# Reshaping a minibinder against an ImmA/IrrE peptidase

The target, an ImmA/IrrE family metallo-endopeptidase from Companilactobacillus (possibly just one domain): MTNNEIKPYLMNIALDNNISVVFFDTLDPYTPPATDIEARCIAMNSRWHNKSEITFQLAHELGHILSGQQSTKVLYFTPYKYGMELEANEYAISLLLPPYLEDKNAWDINVHQFMDHFSIPYHLEDIVIREIKKSL

The starting 69-residue minibinder: KRFFVFFVNPDDPRYLVIEVVNDPLVSFLEKNAKKIVPIMEKGSEKSDREVIEEVFRLLREARREAKAQ

A model of the two together, with the target as the first chain:
């Protein structure tokens, strides 16, 4: 699956799960995306300063809702990798693995190639390795 | 049902393209475009977080209206 196909793939997941996604093109380039779990709404920043990260950010925000988290406050994306952010990252990686693996053998899996393909931050490598092992 | 991409105000190219995932939300956004556009404009007095949270409030309202039918 190419990068052009990932956004429609994730948006169809949102549709199938009654999740509203809004892409803003008026925000500051450093304003992080956000999720309101109770409202089942996600705000994405089309002007985010690193365009390659937007796809993983969307998967991460979906992870807050789809992993069954609860919160009364709006959750803004952060690079933190513990607690609710860890669960969201784990879910995001689990969403992205099936389309990546559909035409690959186990011996052809390259962790860094997967991470580069979806612009997954390097500090999440240990999580990616764990999620890949779960899918095998 | 698939998501849609539309301009909130097609007559003003400064306005946002909003991708919408369901029909009740599209109808709500179209009816409320005049309220939404000033909130989403970069030049407003509201911070980006205030803008996001106001849009979330409007979306929550739209969901309630769709469910009541």
């Amino acid at each position: 699956m190419t990068n052009n196909e990932i956004k429609p793939y994730l948006m169809n997941i949102a549709l199938d799960n009654n999740i509203s996604v809004v892409f803003f093109d008026t925000l500051d380039p450093y304003t992080p995306p956000a999720t309101d779990i109770e409202a089942r709404c996600i705000a994405m920043n089309s002007r985010w300063h690193n365009k390659s990260e937007i796809t993983f950010q969307l998967a991460h925000e979906l992870g807050h809702i789809l992993s069954g988290q609860q919160s009364t406050k709006v959750l803004y994306f952060t690079p933190y990798k513990y607690g609710m952010e860890l669960e969201a990252n784990e879910y995001a990686i689990s969403l992205l693995l099936p389309p990546y693996l559909e035409d690959k053998n186990a011996w052809d899996i390259n962790v860094h190639q997967f991470m580069d393909h979806f612009s997954i931050p390097y500090h999440l490598e240990d999580i990616v390795i764990r999620e890949i092992k779960k899918s095998l | 049902k698939r998501f849609f991409v539309f301009f909130v105000n097609p007559d003003d190219p400064r306005y946002l393209v909003i991708e919408v995932v369901n029909d009740p939300l599209v109808s709500f956004l179209e009816k409320n475009a005049k309220k939404i556009v000033p909130i989403m404009e970069k030049g407003s007095e509201k911070s980006d977080r205030e803008v996001i949270e106001e849009v979330f409030r409007l979306l929550r309202e739209a969901r309630r209206e769709a469910k009541a039918q």

The site centers on the target's strands. The binder's second helix lays Ile52 against target Phe24, Leu27 and Ala43, and Phe56 across target Ala34 to Asp36 and Cys41 to Ala43. Polar contacts flank this patch.

All structures and binding effects here are computed, not measured. Each variant is compared with the parent sequence, the best design so far, and substitutions always refer to the binder.

## Phe3Met and Arg49Ile

Scoring places methionine in place of Phe3, with isoleucine in place of Arg49, level with the parent. Met3 keeps target Met11 but loses Pro8. Ile49 still leans on target Tyr76, without the hydrogen bond. Neither lost contact appears essential.

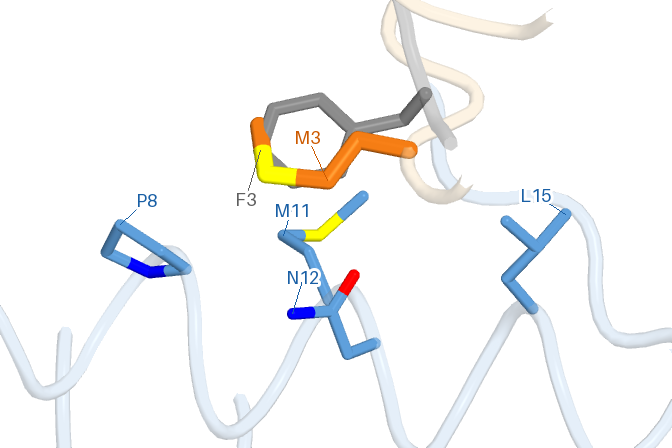
Phe3Met near target Pro8 and Met11, with the old side chain gray, the new one orange and target residues blue. These views use one predicted model apiece and draw its polar contacts as dashes; the text counts only contacts that most of the models share.

## Arg49Gln and Arg63Tyr

Here's my read on glutamine in place of Arg49 and tyrosine in place of Arg63: probably no real difference in predicted affinity. Gln49 stays against target Tyr76. Tyr63 trades hydrogen bonds to target Asn18, Ser20, Ala39 and Arg40 for a brush with Arg40. The contacts don't explain why that costs so little.

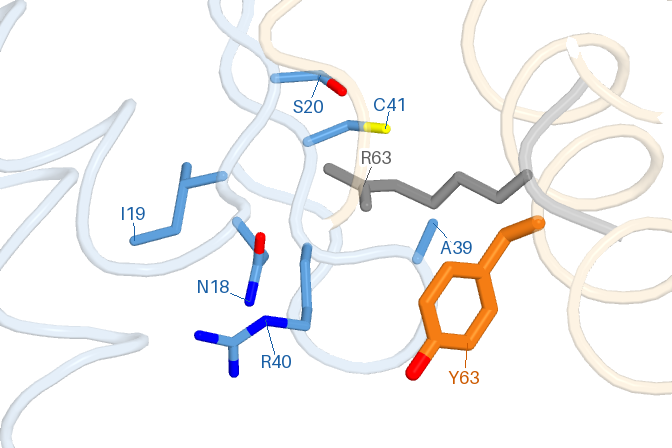
Arg63Tyr near target Asn18, Ser20 and Arg40.

## Asp48Glu and Leu59Pro

With glutamate in place of Asp48 and proline in place of Leu59, the variant seems, by prediction, to bind less strongly. Glu48 keeps the hydrogen bonds to target Asp28 and Thr31, and Pro59 still meets target Cys41. Proline disrupts helices, though, which may be why binder Ile52 and Arg63 lose contacts.

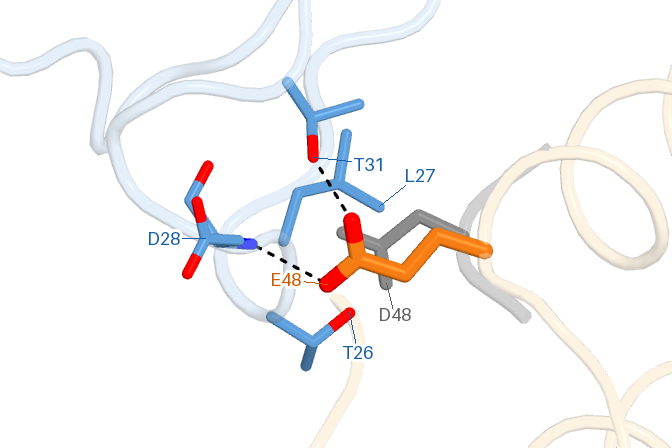
Asp48Glu near target Leu27, Asp28 and Thr31.

## Lys1Ser and Glu19Phe

The variant with serine in place of Lys1 and phenylalanine in place of Glu19 is a stronger predicted binder, and becomes the parent. Neither old residue holds the target, nor does Ser1, but Phe19 packs on target Val22. Binder Tyr15 now meets target Thr26, Val17 meets target Phe24, and Leu16 pairs its backbone with target Asp25. A hydrophobic ring plausibly helps seat the binder's second strand along the target's.

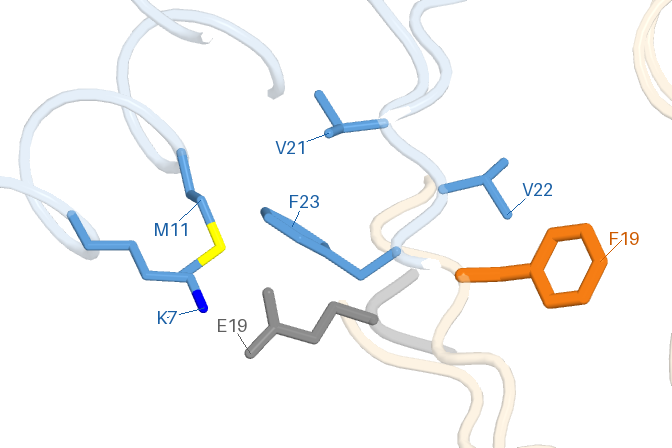
Glu19Phe near target Val21, Val22 and Phe23.

## Val20Ala and Ile52Val

Alanine in place of Val20 and valine in place of Ile52: a worse binder, by prediction. Val20 packs on target Met11, Leu15 and Phe23 and pairs with the target's Val21 backbone, whereas Ala20 only grazes Val21. Val52 keeps its partners, so lost strand packing is the likelier cause.

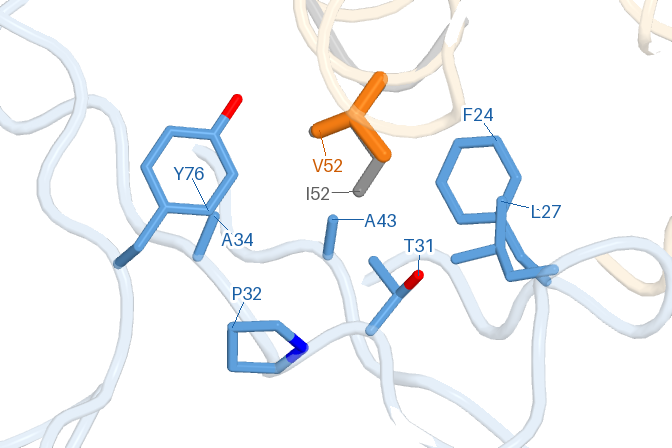
Ile52Val near target Phe24, Leu27 and Ala43.

## Asn22Leu and Ile52Trp

Leucine in place of Asn22, with tryptophan in place of Ile52, is predicted to perform far worse. No reliable bound arrangement emerges. Tryptophan may overfill the space by target Phe24 and Leu27, though leucine also cannot supply Asn22's side-chain hydrogen bonding near target Asn18.

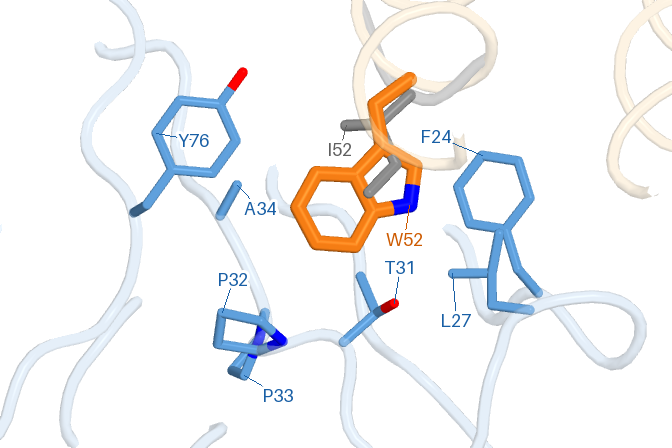
Ile52Trp near target Phe24, Leu27 and Ala34.

## Arg2Asn and Val20Thr

Scoring places asparagine in place of Arg2, with threonine in place of Val20, below the parent. Asn2 loses the salt bridge to target Asp16. Thr20, valine-sized but polar, keeps only target Leu15, and the backbone pairing with target Val21, Phe23 and Asp25 goes. Either substitution could contribute.

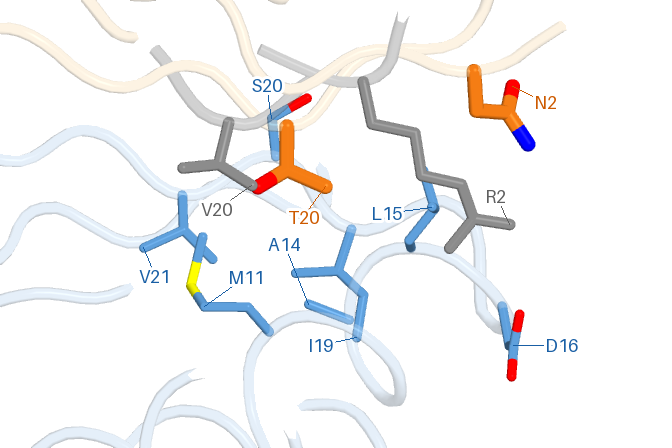
Val20Thr and Arg2Asn near target Met11, Leu15 and Asp16.

## Ile18Lys and Lys42Glu

My read on lysine in place of Ile18 and glutamate in place of Lys42: probably a loss in predicted affinity. Lys18 keeps the backbone bond to target Phe23. Glu42 leaves target Thr26, which binder Tyr15 also loses. Lysine favors strands less than isoleucine does, so it may loosen the pairing.

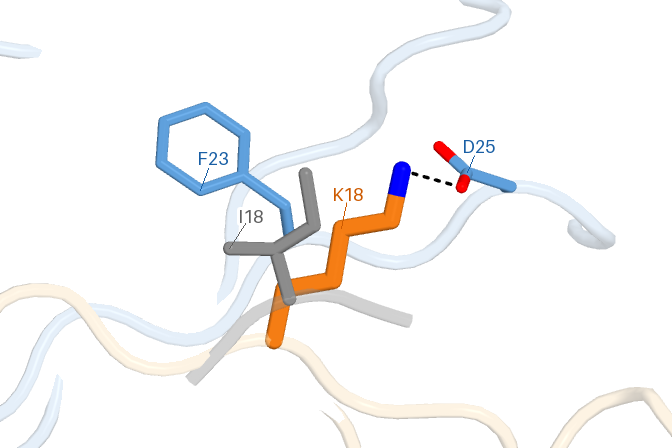
Ile18Lys near target Phe23 and Asp25.

## Leu25Phe and Ile52Ala

With phenylalanine in place of Leu25 and alanine in place of Ile52, modelled binding looks far weaker. Phe25 gains packing on target Ser20, but Ala52 loses target Leu27 and Ala43 and hardly reaches Phe24. Alanine probably leaves a hollow in the hydrophobic patch, and strand pairing suffers too.

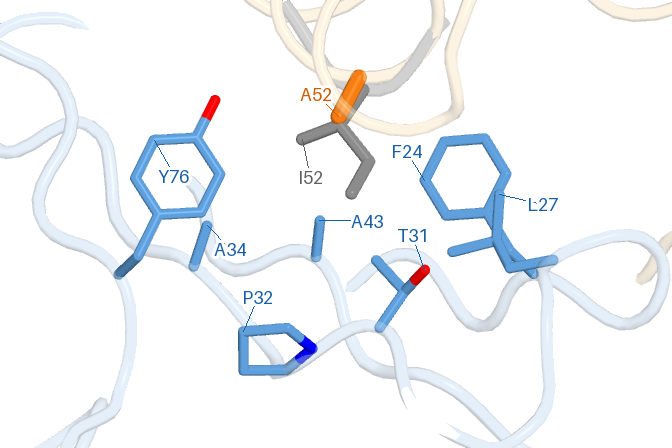
Ile52Ala near target Phe24, Leu27 and Ala43.

## Val8Leu and Arg49Gln

The variant with leucine in place of Val8 and glutamine in place of Arg49 is a weaker predicted binder. Position 8 stays off the target, and Gln49 keeps arginine's contacts with target Tyr76. Any explanation seems indirect: binder Pro13 and Arg14 replace Tyr15 at target Thr26, and Leu16 unpairs from target Asp25.

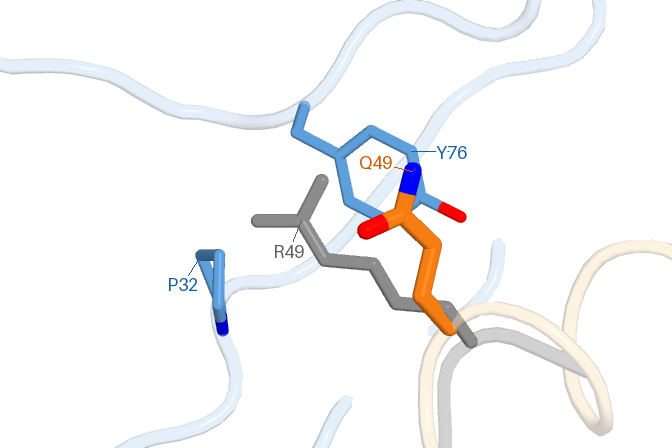
Arg49Gln near target Pro32 and Tyr76.

## Val17Ile and Arg60Ala

Isoleucine in place of Val17 and alanine in place of Arg60: no real change in predicted binding. Ile17 packs on target Phe24 as valine does. Ala60 gives up salt bridges to target Asp36 and Glu38, suggesting that they add little, unless Ile17 compensates.

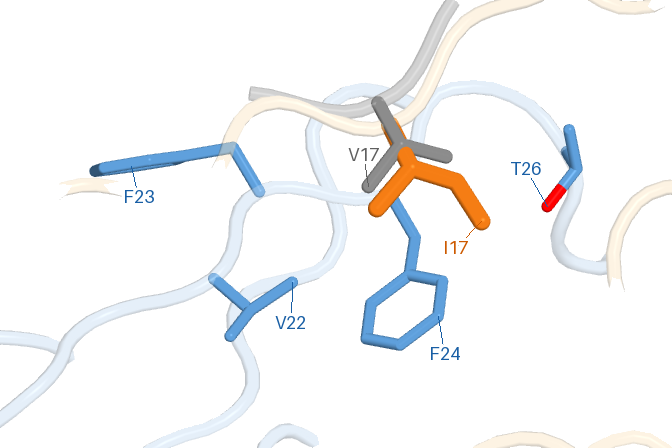
Val17Ile near target Val22 and Phe24.

## Phe19Val and Arg49Gln

Valine in place of Phe19, with glutamine in place of Arg49, is predicted to perform worse. Val19 loses target Val22, and neighboring strand contacts with target Phe23, Phe24 and Asp25 go too. Gln49 drops its hydrogen bond to target Tyr76. That loss was tolerated earlier, which points toward the missing ring.

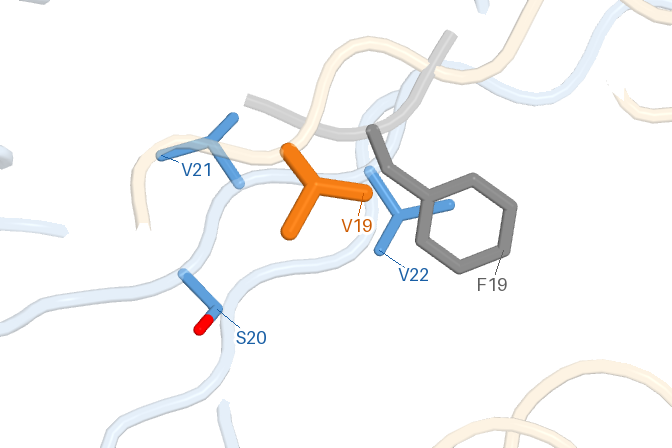
Phe19Val near target Ser20, Val21 and Val22.

## Val55Phe and Arg63Lys

Scoring puts phenylalanine in place of Val55, with lysine in place of Arg63, below the parent. Phe55 keeps target Val22 and Phe24, while Lys63 bonds only to target Ala39. Since Tyr63 was tolerated, the bulkier Phe55 may be at fault, crowding the binder's strand, which loses contacts.

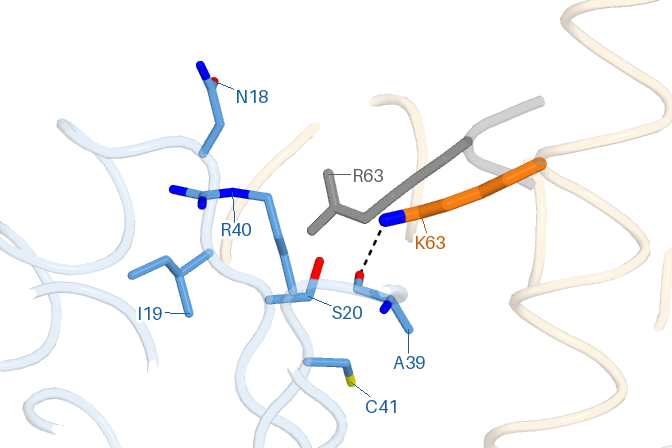
Arg63Lys near target Asn18, Ser20, Ala39 and Arg40.

## Arg14Asn and Lys35Arg

My read on asparagine in place of Arg14 and arginine in place of Lys35: probably a gain in predicted affinity. Both carry forward. Position 14 only skims target Asp25 before and after, and position 35 makes no lasting contact, so the interface doesn't explain the gain.

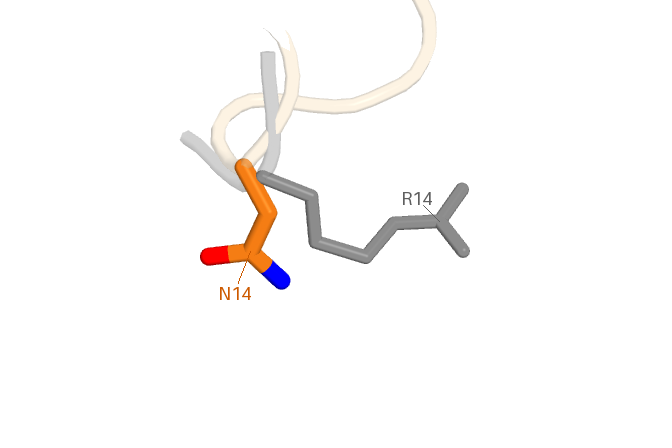
Arg14Asn, with no target residue close enough to be drawn.

## Val21Tyr and Leu25Phe

With tyrosine in place of Val21 and phenylalanine in place of Leu25, modelled binding appears far weaker. Tyr21 turns a glancing contact into packing on target Ala14, Leu15 and Ile19, while Phe25 sits clear of the target. Binder residues 15 to 17 lose their hold, so the added bulk may displace the strand.

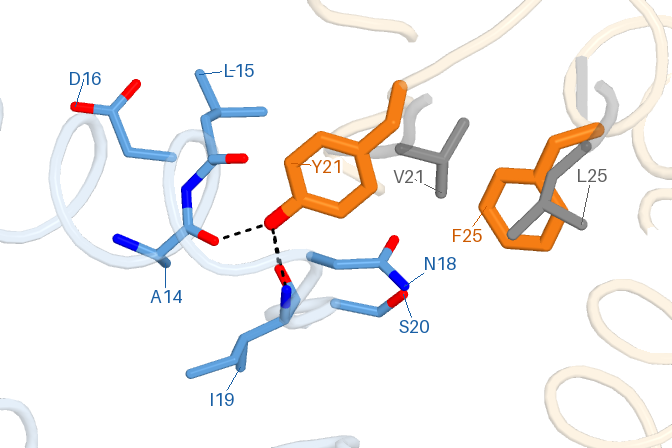
Val21Tyr and Leu25Phe near target Ala14, Leu15 and Ile19, with the old binder laid onto the new pose.

## Val20Thr and Arg63His

The variant with threonine in place of Val20 and histidine in place of Arg63 is a far weaker predicted binder. Thr20 comes away from the target, His63 bonds only to target Ser20, and the binder shifts position. Every variant replacing Val20 has fared worse, suggesting that its hydrophobic packing anchors the strand.

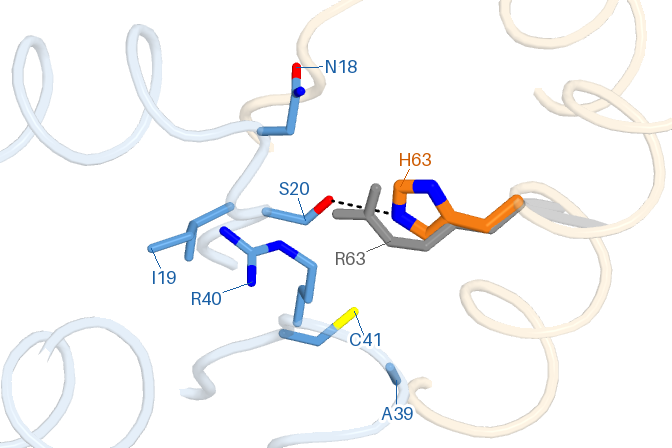
Arg63His near target Asn18, Ser20 and Arg40.

## Tyr15Lys and Lys42Ser

Lysine in place of Tyr15 and serine in place of Lys42: a better binder, by prediction, and both are kept. Lys15 touches target Thr26 more lightly than tyrosine does, and position 42 has no stable contact in either this variant or its parent. The contacts leave this gain unexplained.

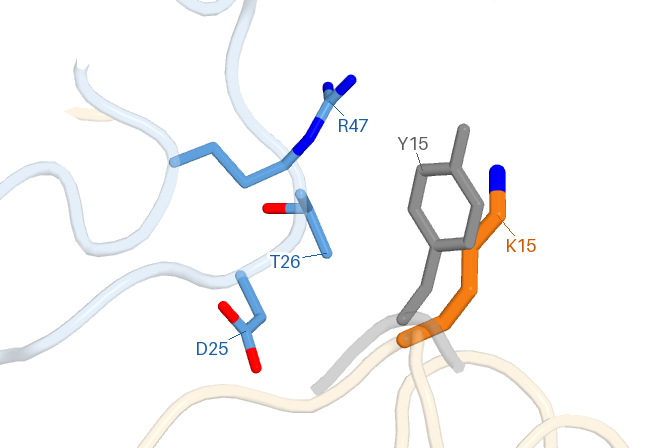
Tyr15Lys near target Asp25, Thr26 and Arg47.

## The resulting design

The last variant is the best overall, predicted to bind far better than the start, with a confidently modelled interface. It carries Ser1, Asn14, Lys15, Phe19, Arg35 and Ser42.

Its sequence: SRFFVFFVNPDDPNKLVIFVVNDPLVSFLEKNAKRIVPIMESGSEKSDREVIEEVFRLLREARREAKAQ

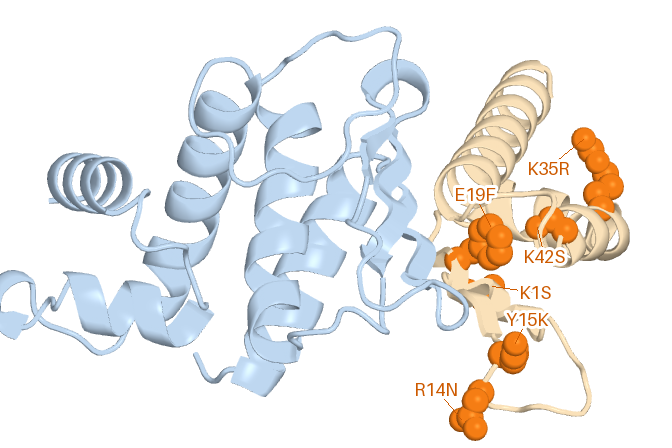
The final complex, with the target pale blue, the binder pale orange and side chains that differ from the start as orange spheres.

## What this target wants

The predictions favor a binder strand whose residues 16, 18 and 20 pair backbones with target Asp25, Phe23 and Val21. Its side chains should be hydrophobic: valine or isoleucine at 17 for target Phe24, phenylalanine at 19 for target Val22, and valine at 20 for target Met11, Leu15 and Phe23.

On the binder's second helix, they favor a mid-sized hydrophobic side chain at 52, with Val55, the never-varied Phe56 and Leu59 completing the patch. Arginines 49, 60 and 63 look more negotiable, as each was replaced in some variant without a predicted loss.

Substitutions came in pairs, so individual blame is uncertain. Still, the predictions argue against proline in that helix, a tiny or huge residue at 52, a smaller or polar one at 20, lysine at 18, and aromatic bulk at 21, 25 or 55. The most recurrent feature of the weaker variants is a loosened strand pairing.